Minibinder variants against a bacterial polymer-forming cytoskeletal protein

Target, a polymer-forming cytoskeletal protein from bacteria: MSDVIVIDGDMTTFKPSFGAATVVVRPGRITASGKARVLGKLACVVGDETSVSVAGCMYSAGPYSIPGTGTLSIASLAANQQAGTCQTGSKKLLLKGGSFTARFTVSVPAMQPPPGPGSPIPDPTPTYSGSGSFVATDATVKAG

Starting minibinder: DNRYRLVRQRRGRLPGDRRYRLWVFERNGIVVVPARITDPDGTPEYRALTLPAARFTEADARALINQ

The predicted pose of the binder on its target:
Amino acid sequence: MSDVIVIDGDMTTFKPSFGAATVVVRPGRITASGKARVLGKLACVVGDETSVSVAGCMYSAGPYSIPGTGTLSIASLAANQQAGTCQTGSKKLLLKGGSFTARFTVSVPAMQPPPGPGSPIPDPTPTYSGSGSFVATDATVKAG
Amino acid sequence: DNRYRLVRQRRGRLPGDRRYRLWVFERNGIVVVPARITDPDGTPEYRALTLPAARFTEADARALINQ
């Protein structure tokens, strides 16, 4: 079974729903770590998903209605996003596949307004889980 | 559970008869600093920052509450 490979500079998209959090998402961009080419395109490998980082996204979550900010990243790849055999050295090629697990890491917590004169209450949750997908720039470059 | 610990708070005045209140919460070497700016008519505005505790300075607190 073949699928489109992810190449250097491909974009990622994120769904805005991260469990109890709603994030104002922006697309990410993946960077290839090596120099491997498939049909002349610079290919990404498993591990390159760690290069995806989208900082400064606003969020709110449940009672924490005063927006905070955080960073979108890829938490883990799905099995169908990893080529079945090693293609170059010991690293698997990264495939478009379906959806990866996304992580939203809180930078400035959203706040719950206090009743009365007390302090706002910061969201204590350090991370939220969500999902996203790769957007292949060249759908003709495939591997299995 | 709320794991942020309030470690400091401050209040004062700003230009335009505004008032501010600022809280410093700390957890695991990170500070979260919400500030409330209140207009003369009582209207609140919230701002906040987050920094490693080792990097948080008076200048950061000042920048948060000034225009």

All structures and mutation effects described here were computed, and none was measured experimentally.

1. The binder loop mutations N2A and Y4T gave a poorer predicted binder than the starting design. They removed an amide and an aromatic ring, but neither design could be placed reliably on the target, so no contact explained the difference. The starting design remained the parent.

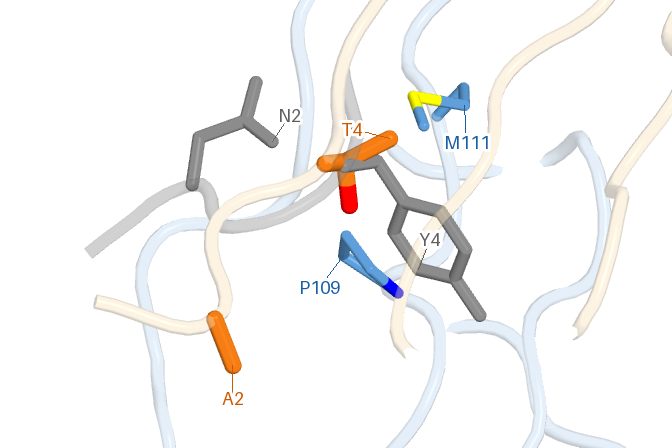
N2A and Y4T near target P109 and M111, with the old binder laid onto the new pose (old side chains gray, new ones orange, target residues blue). Here and below, any dashes link polar atoms that lie close in one sampled model; the text counts only contacts that most of the models share.

2. R3E in the same loop, with F25Y in strand 2, was predicted to be damaging. One mutation reversed a charge and the other added a ring hydroxyl. The binding mode was still uncertain, leaving the cause unknown, and both were dropped.

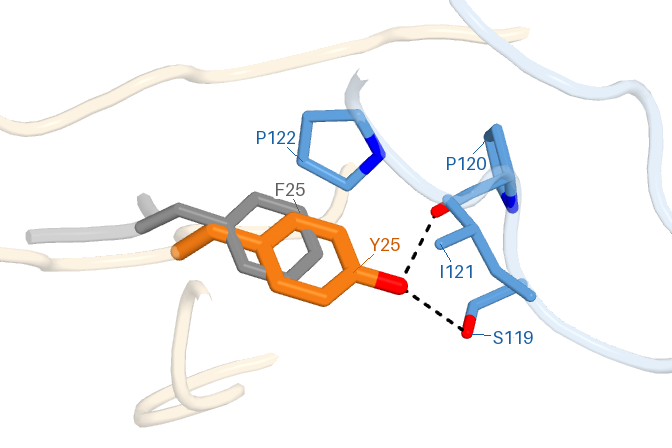
F25Y beside target S119, P120, I121 and P122.

3. With L6Q in strand 1 and T50A in strand 4, the modelled interface improved. A credible pose emerged, in which A50 rested against target V108 and Q6 grazed target S119. A small methyl may suit the valine, and an amide the serine, but their effects were not separated. This variant became the parent.

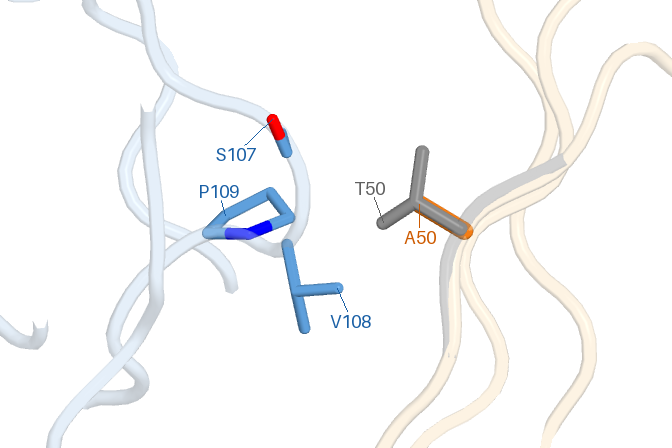
T50A beside target S107, V108 and P109.

4. R36E in strand 3 and P44V in strand 4 were together predicted to be advantageous. R36 had brushed target P114, P117 and G118, whereas E36 brushed only P114. Position 44 made no lasting contact in either form. Elsewhere, Q6 gained a hydrogen bond to target S119, R21 gained one to the backbone of target G116, and W23 settled against target P114. F25 lost target S119 and Y46 lost target P120. The benefit therefore seemed indirect, and both mutations were carried forward.

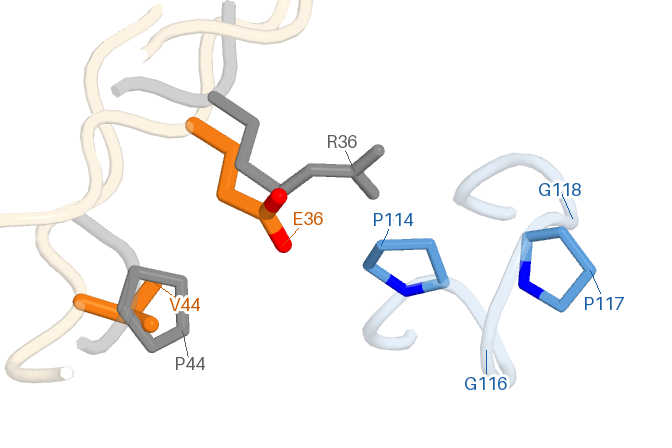
R36E and P44V with target P114, G116, P117 and G118.

5. Q6S and the strand 2 mutation W23V made a far poorer predicted binder. In the parent, W23 lay against target P114, S119 and P120, and both W23 and Q6 hydrogen-bonded to S119. The variant had no dependable pose, perhaps because its shorter side chains could not reach across this loop. It was discarded.

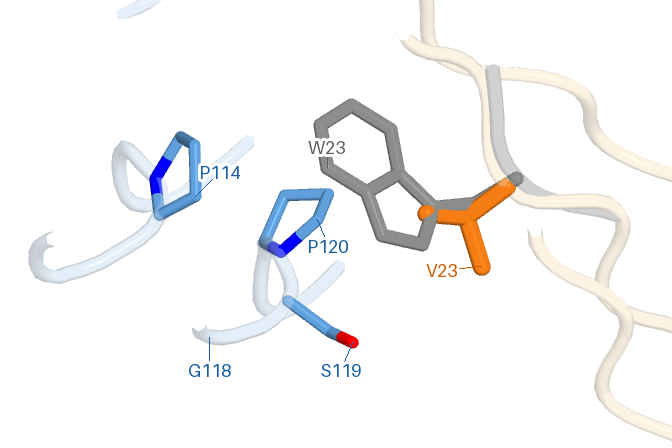
W23V near target P114, G118, S119 and P120, with the variant laid onto the parent's pose.

6. After F25V and R27I, both in strand 2, the modelled interface deteriorated sharply. F25 had covered target P120 and P122, while R27 had leaned on target P124 and hydrogen-bonded to its backbone. Valine offers less surface and an isoleucine side chain cannot donate that bond, which may explain why the pose became uncertain. The parent was retained.

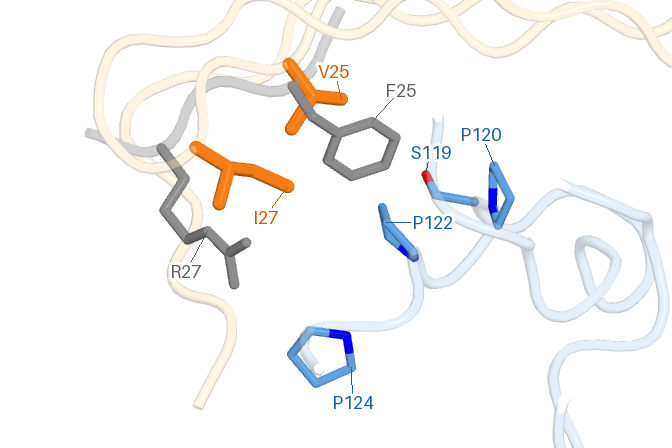
F25V and R27I near target S119, P120, P122 and P124, with the variant laid onto the parent's pose.

7. The strand 4 pair Y46R and A48L was predicted to be severely damaging. Y46 had contacted target I66 and P114, but arginine kept only I66. L48 sat more fully against target V108 than alanine had. A charge in place of an aromatic ring beside nonpolar residues was a plausible cause, though leucine could have contributed. Neither was kept.

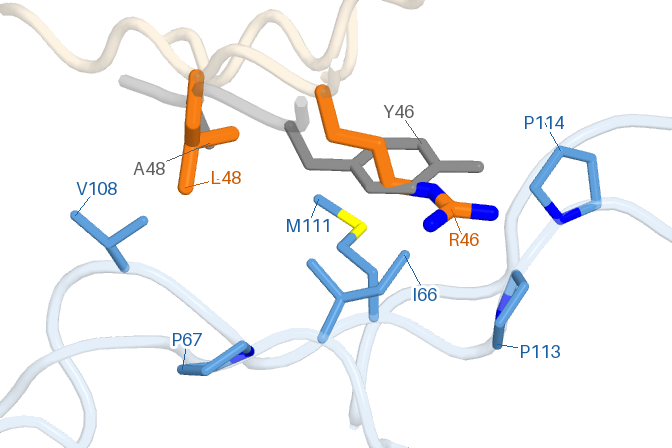
Y46R and A48L with target I66, V108, M111 and P114.

8. W23Y alone produced a poorer predicted binder. Tyrosine still met target S119 and P120, but lost P114 and the hydrogen bond to S119. R21 also lost its bond to target G116 and Y46 left P114, although Y4 gained target P124. The larger indole, with its NH donor, apparently fitted this loop better than a phenol, and W23 stayed.

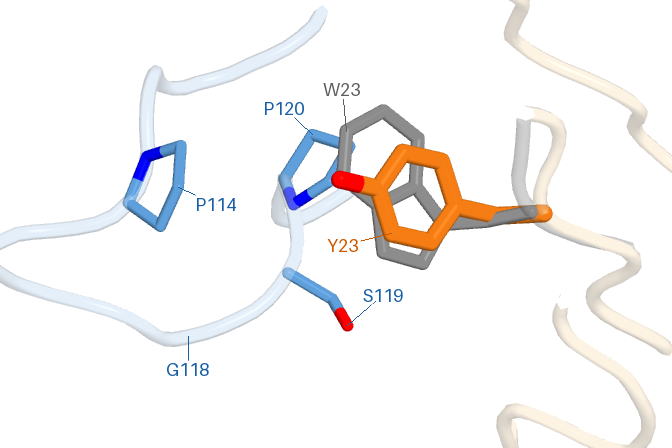
W23Y beside target P114, G118, S119 and P120.

9. When Q6I was combined with R21Q in strand 2, the modelled interface deteriorated. I6 only skimmed target S119 and Q21 had no persistent contact, so their hydrogen bonds to target S119 and G116 disappeared. W23 lost target P114 and its own S119 bond, and F25 lost target P120 as Y46 gained it. The polar contacts may have helped seat the aromatic rings. The parent stood.

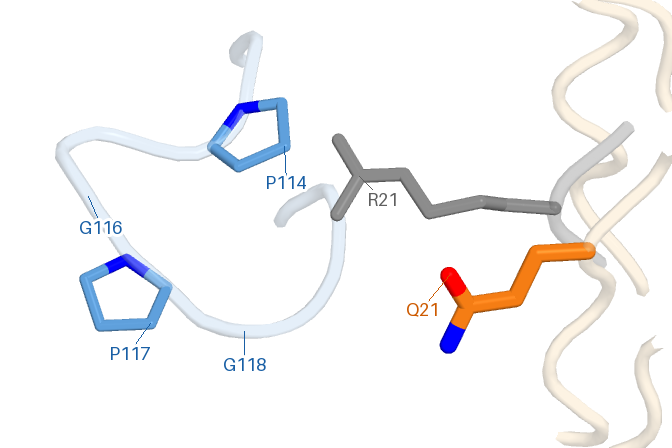
R21Q beside target P114, G116, P117 and G118.

10. P34L, a single mutation in strand 3, gave a far better predicted binder. Proline had contacted target M111 and P120, and leucine kept both while also reaching I66. Its longer nonpolar side chain probably filled this hydrophobic patch more completely, and removing proline may also have suited the strand. This variant became the parent.

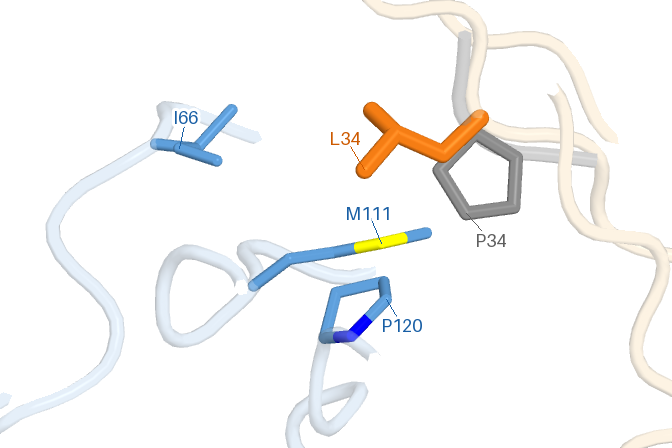
P34L beside target I66, M111 and P120.

11. W23V with L34A was predicted to be highly damaging. V23 kept only a glancing contact with target S119, while A34 lost target I66 and scarcely reached M111 and P120. R21 exchanged its hydrogen bond to target G116 for bonds to the G118 backbone and S119. These apparently could not replace the lost nonpolar packing, and the variant was set aside.

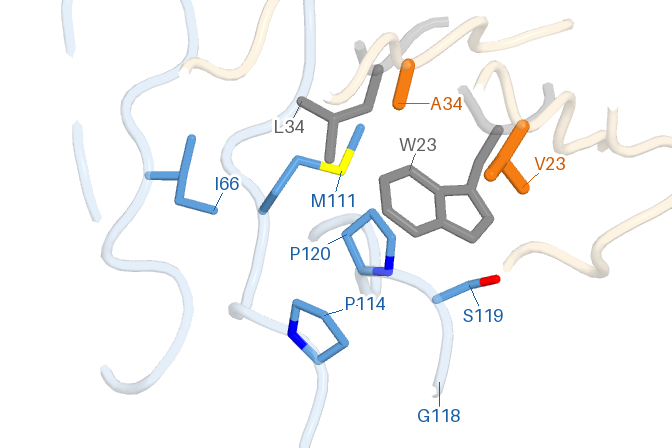
W23V and L34A with target I66, M111, P114, S119 and P120.

12. The variant carrying V32E in strand 3 and A48V in strand 4 was a much poorer predicted binder. V32 had rested on target P109 and A48 had lightly touched target V108, but the variant could not be positioned reliably. A carboxylate against proline, crowding at position 48, or both might have been responsible. Both mutations were dropped.

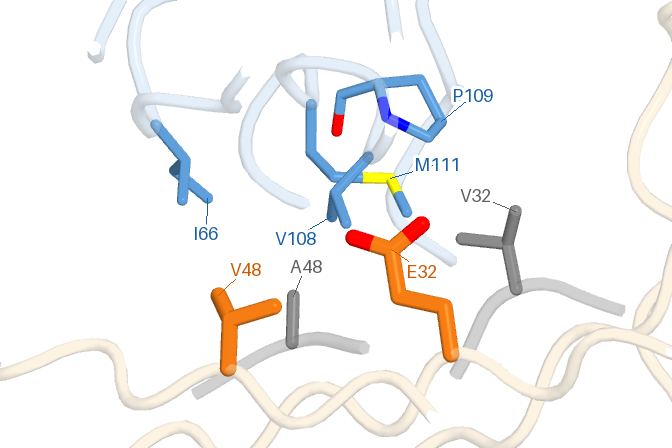
V32E and A48V with target I66, V108, P109 and M111.

13. Y4N and Q6F caused the modelled interface to deteriorate greatly. Y4 had bridged target P109 and P122, whereas asparagine reached only P122. F6 grazed target S119 without the hydrogen bond that glutamine had supplied. Either loss could have mattered, and the parent was kept.

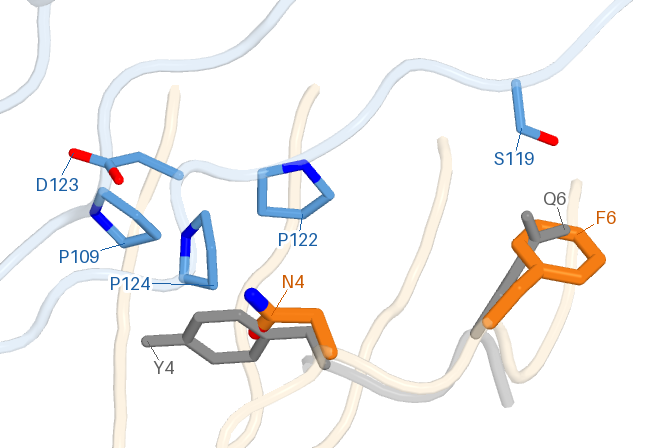
Y4N and Q6F with target P109, S119, P122, D123 and P124.

14. R3Q with R27H was predicted to be tolerated, with essentially no change. R3's faint contact with target P124 vanished, as did R27's hydrogen bond to that residue's backbone. Binder N2, however, now lay against P124 and formed a backbone-to-backbone hydrogen bond with it, possibly compensating. With no clear gain, the parent stayed.

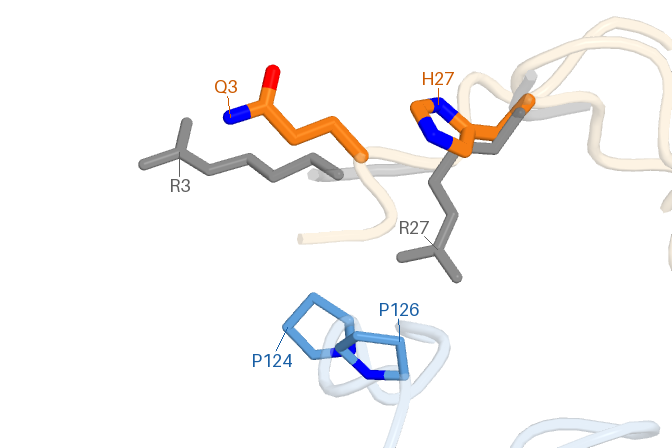
R3Q and R27H near target P124 and P126.

15. The loop mutation N2F, paired with R21S, yielded a far poorer predicted binder. Position 2 stayed at the fringe of target P124. Serine gave up R21's packing against target P114 and its bond to the G116 backbone, and Y46 also lost P114. The contacts pointed to position 21, although a cost from F2 could not be excluded. Neither mutation was retained.

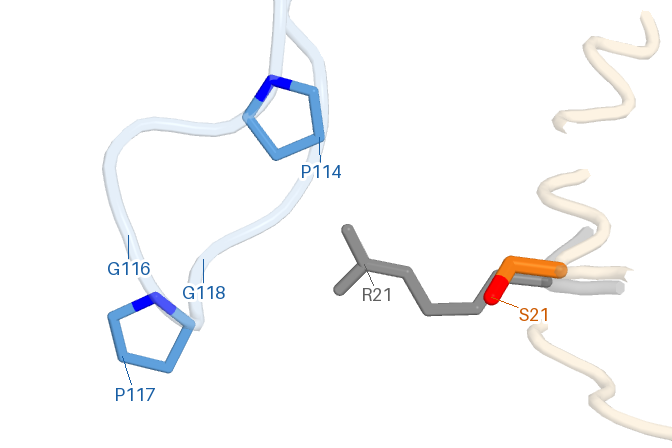
R21S beside target P114, G116, P117 and G118.

16. R21K on its own was predicted to be damaging. Lysine preserved the positive charge but held neither target P114 nor the G116 backbone. This suggested that the reach and flat, hydrogen-donating guanidinium group of arginine mattered beyond its charge. R21 was kept.

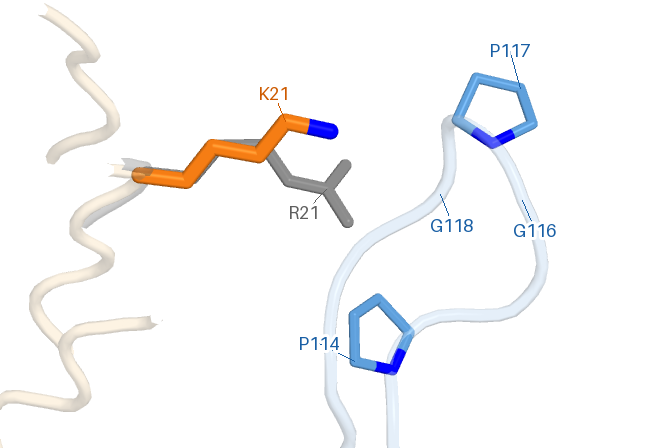
R21K beside target P114, G116, P117 and G118.

The best design was variant 10, carrying L6Q, P34L, R36E, P44V and T50A. It was a far better predicted binder than the starting design and had a confidently modelled interface.

Final sequence: DNRYRQVRQRRGRLPGDRRYRLWVFERNGIVVVLAEITDPDGTVEYRALALPAARFTEADARALINQ

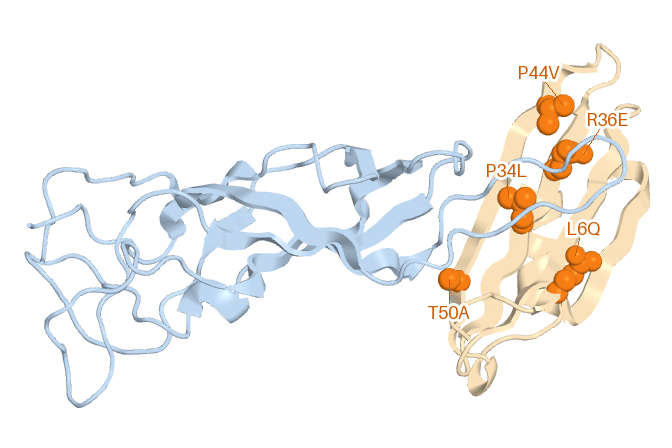
The final complex, with the target pale blue, the binder pale orange and side chains that differ from the start as orange spheres.

Against this target, the predictions favor a sheet that lays aromatic and aliphatic side chains along the proline-rich loop from target P109 to P124 and reaches I66. Single mutations gave the clearest support to three binder positions: leucine at 34 for target I66, M111 and P120; tryptophan at 23 for target P114, S119 and P120; and arginine at 21 for target P114 and the G116 backbone.

Paired mutations suggested, less firmly, keeping aromatic rings at binder positions 4, 25 and 46 against the prolines, glutamine at 6 to hydrogen-bond with target S119, valine at 32 against target P109, and alanines at 48 and 50 near target V108. The hydrogen bond from R27 appeared replaceable when another contact held target P124. The predictions disfavor shrinking the central nonpolar side chains or, more tentatively, placing charges at 32 and 46. Even the conservative exchanges W23Y and R21K gave poorer predicted binders.